# A nanobody against ribonuclease VapC, one mutation at a time

The most distinctive feature of this site is a glutamate on a helix, a charged side chain with small alanines and greasy leucine and isoleucine for neighbours. The helix belongs to ribonuclease VapC from Microbacteriaceae, and the binder is a 112-residue nanobody. VapC proteins are best known as the toxin half of bacterial toxin–antitoxin pairs. The structures and the outcomes below were all computed from modelled interfaces; nothing was measured in an experiment.

Target, ribonuclease VapC: MIIVDTNVWSESLRPQPDQAVLAWLREQHREAHLAVTTVHELQFGVLNMPEGARKESLERAVSRMLVQLAPRVISYDYAAAIAHAELRHHARETGRAISSEDGQILAIAALNGASIATRNVRDFDGFGVPIVNPWEAS

Starting nanobody: EVQLVESGGGLVQAGGSLRLSCVASGIDSRLKLMAWYRQPPGNERDWVATILTSGTNYADSVKGRFTVSRDNAKNTLYLQMNSLEPEDTATYYCWDILRRIWGQGTLVTVSS

Predicted structure:
């Protein structure tokens, strides 16, 4: 199981996406999942766009993507919240900053024995979860 | 520095049971976010369970057969393995997720 971060899914929505990332997503299609946190981030990101045709087009694309990915969404449940509290406590003890969103993704990954795919390796590194960068994976 | 030592592995017939132990030692060795992994011969490590302070999440392949318990006074994590199958043959490791420390492993062999 691989929890694919928001920036990887967002790459597939760009006008000229990185072909290595697209190939990686196709290659990993059986293992690729997303945290419910990513659903929130994709929807919020579209809502924040200036009104216009580009926003309307991206709204439709994100809606289709989320319908297709719905069976692969991993919830942030009670167990994830407990794991997240332990991660956040550890980060504070070691002087490490972590955002609430990244902490949720880490907690979901740790809880399920998953790795994380992201461009921002440094944001997740050091918390005992394997990290892969699809921009550098081949 | 925390060290993890697994024990309790051995040879068991299919349908049998084993209990593994993982003992944490050293300064600040309190059990936190822990996991059990296993490595079948010639294969990669597979996730078995993630252990929280108030519960455990199991891989589907072991759910209902394996149970984790802990003794915080002894800094010991247990894996009770029931209804063992030949597919459960592996070296079993405990993993301190946040400290990123592996134990040395204990071998479980399930004969048919």
């Amino acid at each position: 199981m691989i929890i694919v971060d928001t920036n990887v899914w967002s790459e597939s929505l760009r006008p000229q996406p990185d072909q290595a990332v697209l190939a990686w997503l196709r290659e990993q299609h059986r293992e690729a999942h997303l945290a419910v946190t990513t659903v929130h981030e994709l929807q919020f990101g579209v809502l924040n766009m200036p009104e216009g045709a580009r926003k309307e087009s991206l709204e439709r694309a994100v809606s289709r993507m989320l319908v297709q990915l719905a069976p692969r969404v991993i919830s942030y449940d009670y167990a994830a919240a407990i794991a997240h509290a332990e991660l956040r406590h550890h980060a504070r003890e070691t002087g490490r900053a972590i955002s609430s969103e990244d902490g949720q993704i880490l907690a979901i990954a740790a809880l399920n024995g998953a790795s994380i795919a992201t461009r921002n390796v440094r944001d997740f590194d050091g918390f005992g979860v394997p990290i892969v960068n699809p921009w550098e994976a081949s | 520095e925390v060290q993890l030592v697994e024990s309790g592995g051995g040879l068991v017939q299919a349908g049998g049971s084993l209990r593994l132990s993982c003992v944490a030692s050293g300064i600040d060795s309190r059990l936190k976010l822990m996991a059990w992994y296993r490595q079948p011969p010639g294969n990669e490590r597979d996730w078995v369970a993630t252990i929280l302070t108030s519960g455990t999440n199991y891989a589907d392949s072991v759910k209902g057969r394996f149970t984790v318990s802990r003794d915080n006074a002894k800094n010991t994590l247990y894996l009770q393995m029931n209804s063992l199958e030949p597919e459960d043959t592996a070296t079993y490791y405990c993993w301190d997720i946040l400290r990123r420390i592996w134990g040395q492993g204990t071998l479980v062999t399930v004969s048919s």

Residues are numbered sequentially along each chain, not by an antibody scheme. The glutamate is Glu86 of the target. Around it lie Tyr78, Ala79, Ile82, Ala83, Leu87, His90 and Glu93, with Ala110, Leu111 and Asn112 on a second helical stretch and loop residues Gly113, Gly126 and Gly128 at the edges.

In the starting model, the nanobody's CDR1 supplies Lys32, which forms a salt bridge with target Glu93, and Leu33, which rests on Ala83. CDR2 covers the middle through Thr50, Leu52, Thr53 and Asn57. CDR3 brings Leu98 to the helix and Trp95, Ile97 and Arg100 to the glycine loop. Framework Trp47 sits against Asn112 and Gly113.

## Trial 1: L98I

The mutation L98I, in CDR3, makes predicted binding much weaker, so the starting design remains the best design so far. Leu98 nestles against target residues Glu86, Leu87 and His90. With isoleucine, the model no longer places the nanobody reliably. The two side chains match in size and greasiness, so the likely issue is shape, though the contacts cannot prove it.

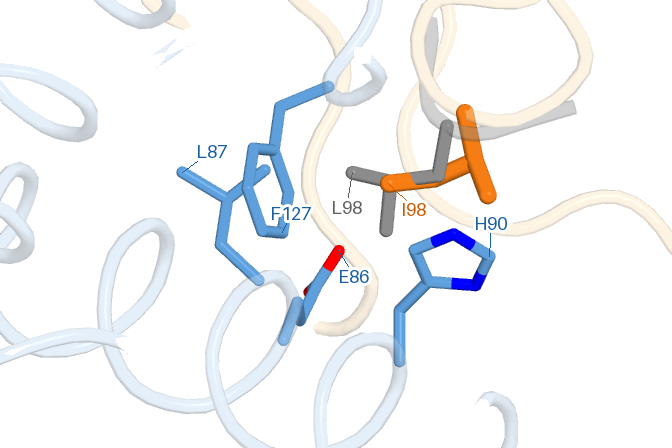
Close-up of L98I with target residues Glu86, Leu87, His90 and Phe127; the old side chain is gray, the new one orange and the target's residues blue. Only one of the repeated predictions is pictured each time, with dashes for its possible hydrogen bonds; the text goes by what most predictions agree on, which may be fewer bonds.

## Trial 2: L98V

L98V is expected to reduce affinity greatly, and leucine stays. The starting contacts are again those of Leu98 with Glu86, Leu87 and His90, and again no dependable placement survives the change. Valine is greasy but shorter than leucine, so it probably fills this spot less well.

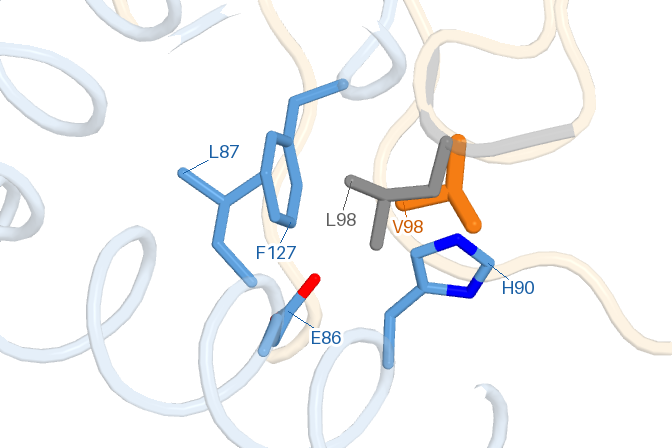
Close-up of L98V with target residues Glu86, Leu87, His90 and Phe127.

## Trial 3: L98T

With L98T, predicted binding is weaker, though the loss is smaller than for isoleucine or valine; the mutation is not kept. Thr98 still touches His90, and its backbone hydrogen-bonds to that residue, but contact with Glu86 and Leu87 is gone. A smaller, more polar side chain plausibly gives up greasy contact here. Why it fares better than valine is not clear from the contacts.

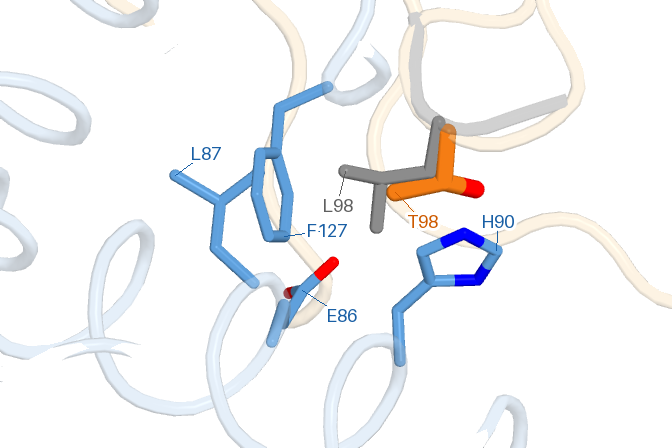
Close-up of L98T with target residues Glu86, Leu87, His90 and Phe127.

## Trial 4: L52Y

L52Y, in CDR2, is predicted to weaken binding severely, and the best design so far is unchanged. Leu52 lies against target residues Ala79, Ile82, Ala83 and Leu111, where the two helical stretches meet the nanobody. The tyrosine version has no trustworthy docked arrangement. Tyrosine is much bulkier, and a surface already in close contact with leucine may have no room for it.

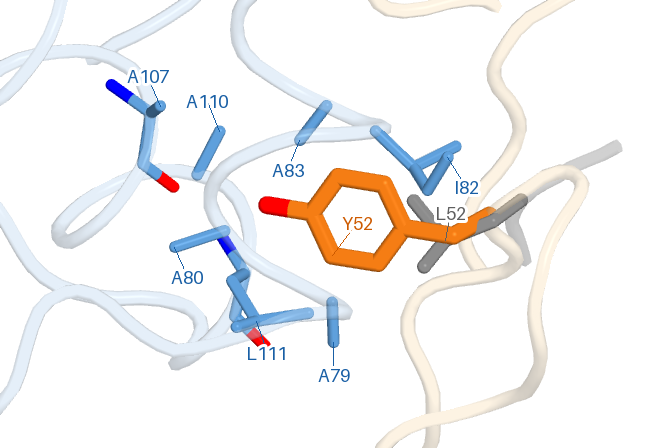
Close-up of L52Y, laid onto the earlier design's pose, with target residues Ala79, Ala80, Ile82, Ala83, Ala107, Ala110 and Leu111.

## Trial 5: R100S

R100S, in CDR3, leaves predicted binding about where it was, and arginine is retained. Arg100 lies along target residues Gly126 and Gly128; the much smaller Ser100 only grazes Gly128. Elsewhere, Thr53 gains contact with Glu86 while Leu33 loses Ala83. The arginine's contacts with these glycines, which offer no side chain to grip, probably add little.

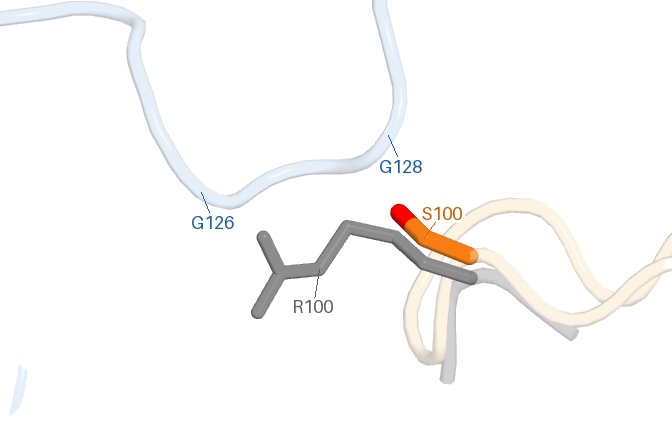
Close-up of R100S with target residues Gly126 and Gly128.

## Trial 6: I97D

The mutation I97D, also in CDR3, is expected to reduce affinity sharply and is set aside. Ile97 sits on the target's Gly128. Once aspartate takes its place, the modelled complex loses its definition. A negative charge replaces a greasy side chain, with no positively charged partner evident at this contact, which is a likely reason for the loss.

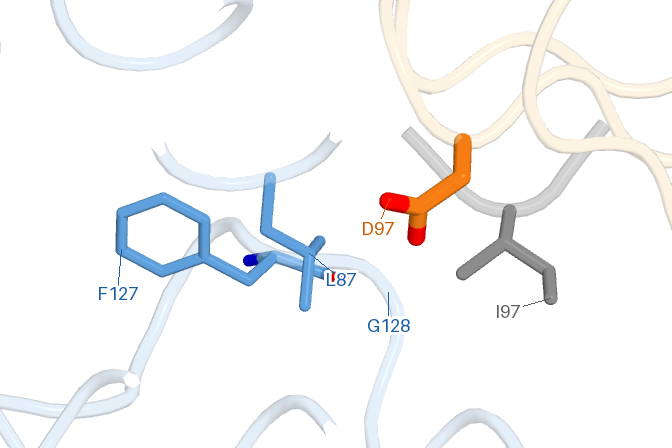
Close-up of I97D with target residues Leu87, Phe127 and Gly128.

## Trial 7: N57G/R100G

Together, N57G and R100G make predicted binding far weaker, so neither is carried forward. The side chain of Asn57, in CDR2, hydrogen-bonds to the backbone of target Leu111 and also rests on that residue, while Arg100 covers Gly126 and Gly128. Glycine removes both side chains, and the pose becomes unreliable. The pair cannot be separated, but R100S cost almost nothing, so the loss at position 57 is a reasonable suspect.

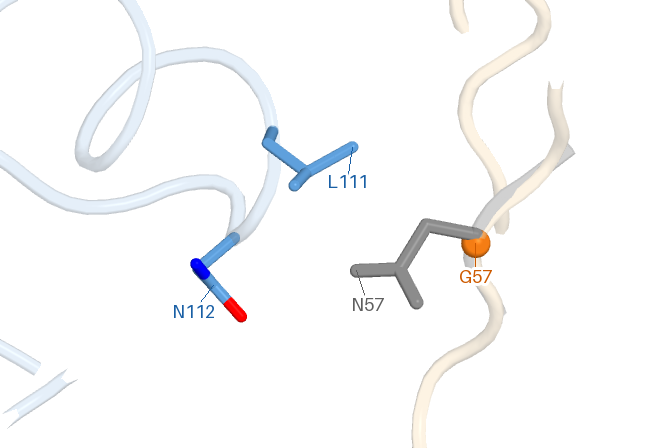
Close-up of N57G, laid onto the earlier design's pose, with target residues Leu111 and Asn112.

## Trial 8: N57Y/I97P

N57Y/I97P is predicted to weaken binding drastically, and the best design so far stands. Asn57 gives up its place beside Leu111, and Ile97 its place on Gly128, with no confident arrangement to replace them. Tyrosine is larger than asparagine and proline is more rigid than isoleucine; either could disturb the fit, and the trial does not say which does.

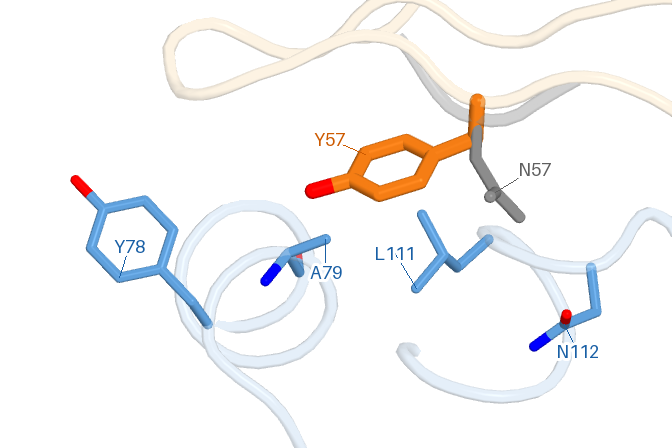
Close-up of N57Y, laid onto the earlier design's pose, with target residues Tyr78, Ala79, Leu111 and Asn112.

## Trial 9: T50V

Predicted binding is much weaker with T50V, in CDR2, and threonine is kept. The side chain of Thr50 hydrogen-bonds to the backbone of target residues Ala110 and Leu111 and also touches Leu111. Valine is about the same size but cannot hydrogen-bond through its side chain. Losing that polar link is the likeliest explanation for the collapse of the modelled interface.

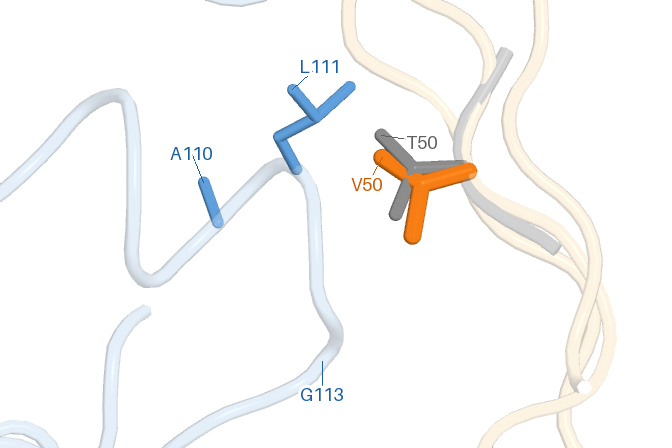
Close-up of T50V, laid onto the earlier design's pose, with target residues Ala110, Leu111 and Gly113.

## Trial 10: K32N/N57Y

K32N/N57Y is expected to lower affinity by a wide margin, and both original residues remain. Lys32, in CDR1, pairs its positive charge with target Glu93, and Asn57 holds Leu111. Neither contact can be relied on in the double variant. Asparagine carries no charge to offer Glu93, which may contribute, but the tyrosine at 57 could equally be responsible.

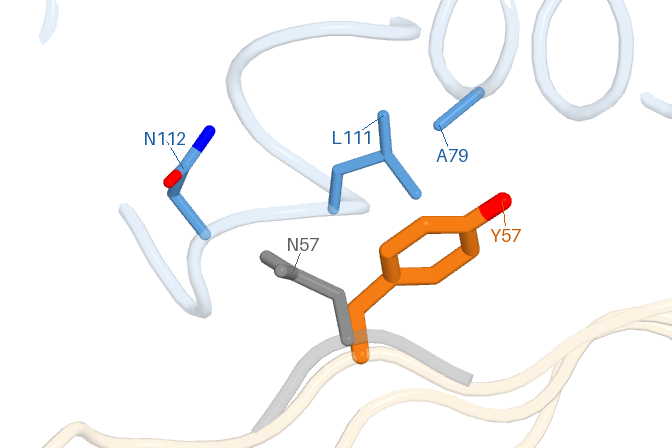
Close-up of N57Y with target residues Ala79, Leu111 and Asn112.

## Trial 11: L33Y

L33Y, in CDR1, is predicted to weaken binding strongly; the best design so far keeps its leucine. Leu33 lies on target Ala83, and its backbone hydrogen-bonds to Glu86. The model with tyrosine gives no convincing placement. The extra bulk probably does not fit so close to the helix.

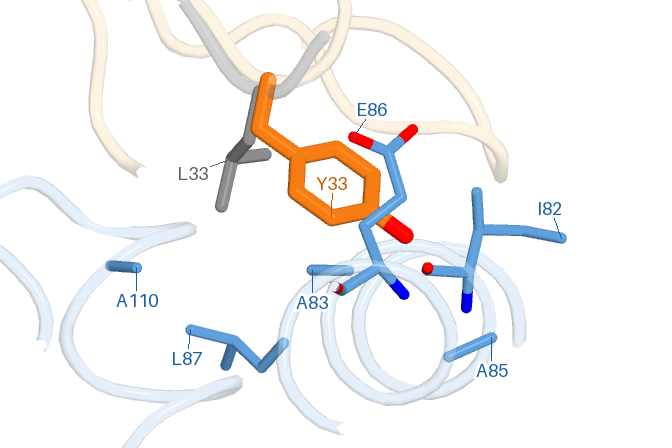
Close-up of L33Y, laid onto the earlier design's pose, with target residues Ile82, Ala83, Ala85, Glu86, Leu87 and Ala110.

## Trial 12: N57R

The mutation N57R strengthens predicted binding, and the design carrying it becomes the best so far. Asn57 had bonded to the backbone of Leu111 and rested on it. Arg57 keeps the contact with Leu111, adds a hydrogen bond to Asn112 and forms a salt bridge with Asp77. Thr53 also gains contact with Glu86, while Leu33 loses Ala83. The likely benefit is a positive charge within reach of the target's aspartate.

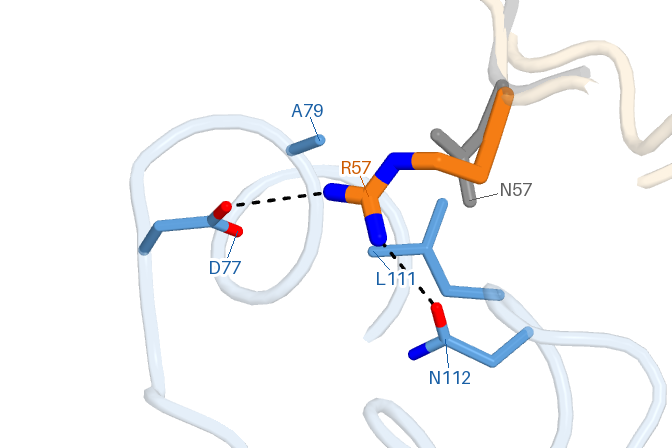
Close-up of N57R with target residues Asp77, Ala79, Leu111 and Asn112.

## Trial 13: L52A

Made on the Arg57 design, L52A is expected to enhance affinity, and it is carried forward as the new best. Leu52 had touched Ala79, Ile82, Ala83 and Leu111; Ala52 keeps only Ile82 and Ala83. Leu33 regains Ala83, while Thr53 loses contact with Glu86. Fewer contacts with a better prediction suggest that a small side chain relieves crowding here, in keeping with the poor result for tyrosine.

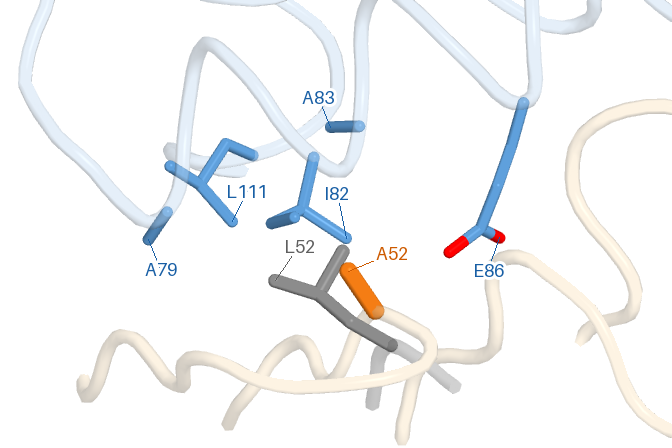
Close-up of L52A with target residues Ala79, Ile82, Ala83, Glu86 and Leu111.

## Trial 14: G55L/R57Y

G55L/R57Y makes predicted binding far weaker, so Gly55 and Arg57 stay. Gly55, in CDR2, makes only slight contact with Ala79, whereas Arg57 holds Asp77, Leu111 and Asn112. The double variant has no dependable pose. Tyrosine cannot supply arginine's positive charge to Asp77, a probable part of the loss, but the bulky leucine at 55 may share the blame.

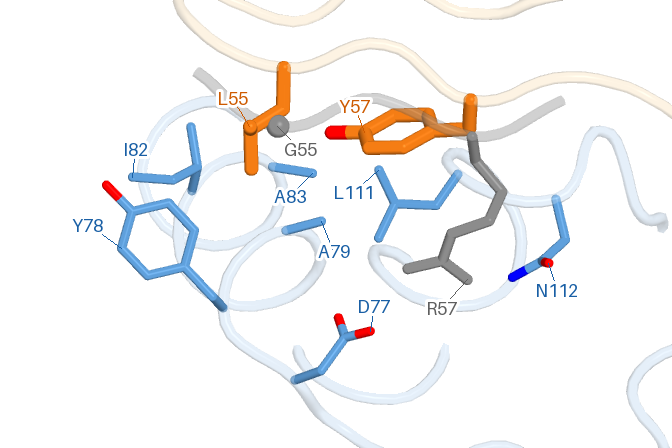
Close-up of G55L/R57Y with target residues Asp77, Tyr78, Ala79, Ile82, Ala83, Leu111 and Asn112.

## Trial 15: W95I/I97T

W95I/I97T, in CDR3, is predicted to weaken binding greatly, and the best design so far is unchanged. Both new side chains rest on Gly128, which Trp95 had only skimmed, and the backbone of Thr97 bonds to that glycine's backbone. Thr53 gains Ile82, Ser54 gains Ala79, and Arg100 forms a salt bridge with Asp125. Against this, Lys32 loses Glu93, and Leu33 loses both Ala83 and its backbone bond to Glu86. Those CDR1 losses may outweigh the gains; the trial cannot assign them to either mutation.

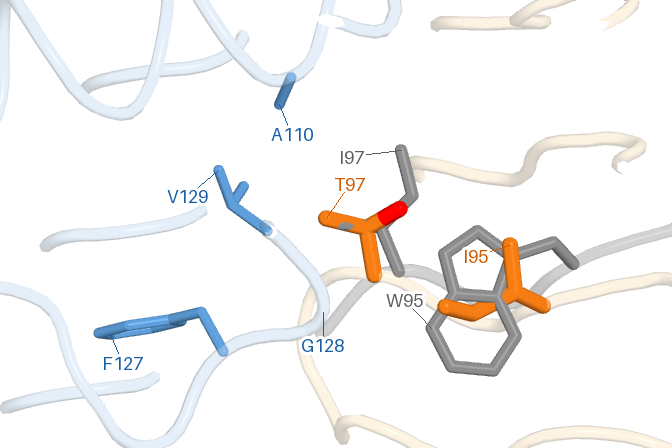
Close-up of W95I/I97T with target residues Ala110, Phe127, Gly128 and Val129.

## Trial 16: T53G/I97T

With T53G/I97T, predicted binding is stronger, and both mutations enter the best design so far. Thr53, in CDR2, had hydrogen-bonded to Glu86 through both side chain and backbone; Gly53 merely brushes Ile82. Thr97 keeps the contact with Gly128 that Ile97 had. In CDR1, Arg30 now forms a salt bridge with Glu86, Lys32 hydrogen-bonds to His90, and Leu33 reaches Ala110 but loses its backbone bond to Glu86. Exchanging a neutral partner for a charged one at Glu86 plausibly helps, though the pair's separate effects are unknown.

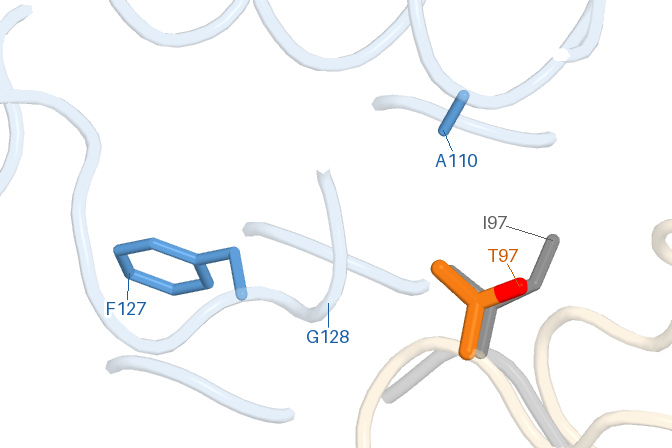
Close-up of I97T with target residues Ala110, Phe127 and Gly128.

## Trial 17: S54T

S54T, in CDR2, brings essentially no change in predicted binding, and serine is kept. Ser54 hydrogen-bonds to target Tyr78, and so does Thr54. Both side chains carry a hydroxyl, so threonine's slightly greater size appears to matter little.

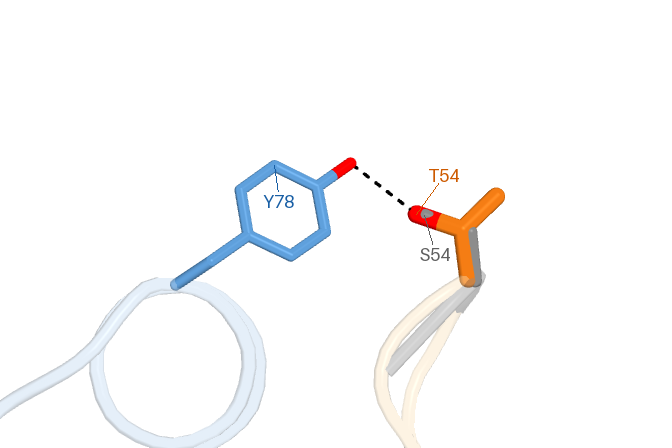
Close-up of S54T with target residue Tyr78.

## Trial 18: G55V

G55V leaves expected affinity much the same, and glycine stays. Gly55 scarcely meets Tyr78 and Ala79; Val55 sits firmly on both and on Ile82. In exchange, Ala52 loses Ile82, Ser54 loses its hydrogen bond to Tyr78, and Arg57 loses its bond to Asn112. The added greasy contact seems to be offset by these losses.

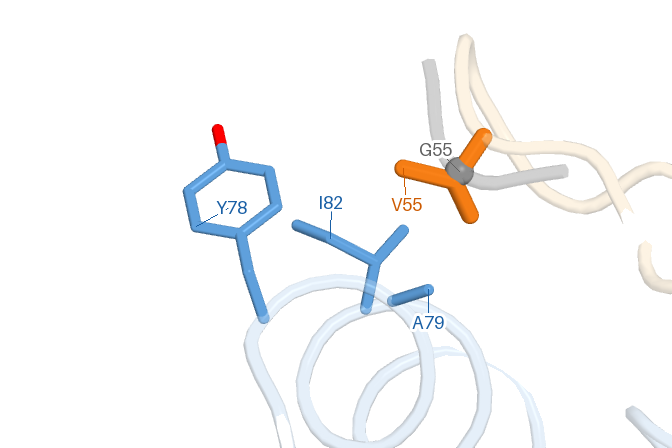
Close-up of G55V with target residues Tyr78, Ala79 and Ile82.

## The overall best design

The best design overall comes from trial 16. It carries L52A, T53G, N57R and I97T, and its predicted binding is far stronger than that of the starting nanobody.

Best nanobody: EVQLVESGGGLVQAGGSLRLSCVASGIDSRLKLMAWYRQPPGNERDWVATIAGSGTRYADSVKGRFTVSRDNAKNTLYLQMNSLEPEDTATYYCWDTLRRIWGQGTLVTVSS

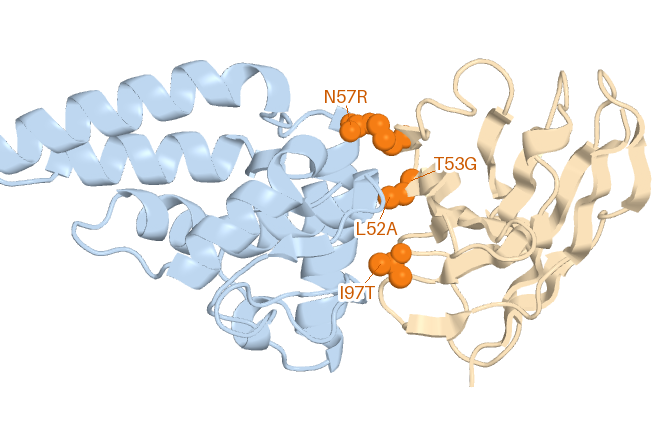
The whole final complex, with the target pale blue, the binder pale orange and the side chains that differ from the start shown as orange spheres.

## What this target wants from a binder

The predictions favor positive charge opposite the target's acidic residues: arginine at 57 for Asp77, Arg30 for Glu86 and Lys32 for Glu93. The case for Arg57 is the clearest, since N57R was tried alone. Arg30 gained its salt bridge only alongside T53G/I97T, and Lys32 was replaced only together with another residue.

Against the alanine-rich helix, they favor a close fit over bulk. Position 52 does best with alanine, at least beside Arg57, and position 33 prefers leucine to tyrosine. Position 98 wants leucine itself, as isoleucine, valine and threonine all fared worse. Position 50 needs threonine's hydrogen-bonding side chain to reach the backbone of the second helical stretch.

Near the glycine loop, aspartate at 97 is best avoided. Threonine there appears in one improved pair and one much poorer pair, so its own value remains open. Positions 54, 55 and 100 tolerate S54T, G55V and R100S with little predicted change. Tyrosine at 57 is a poor bet, although it was only ever tried with a second mutation.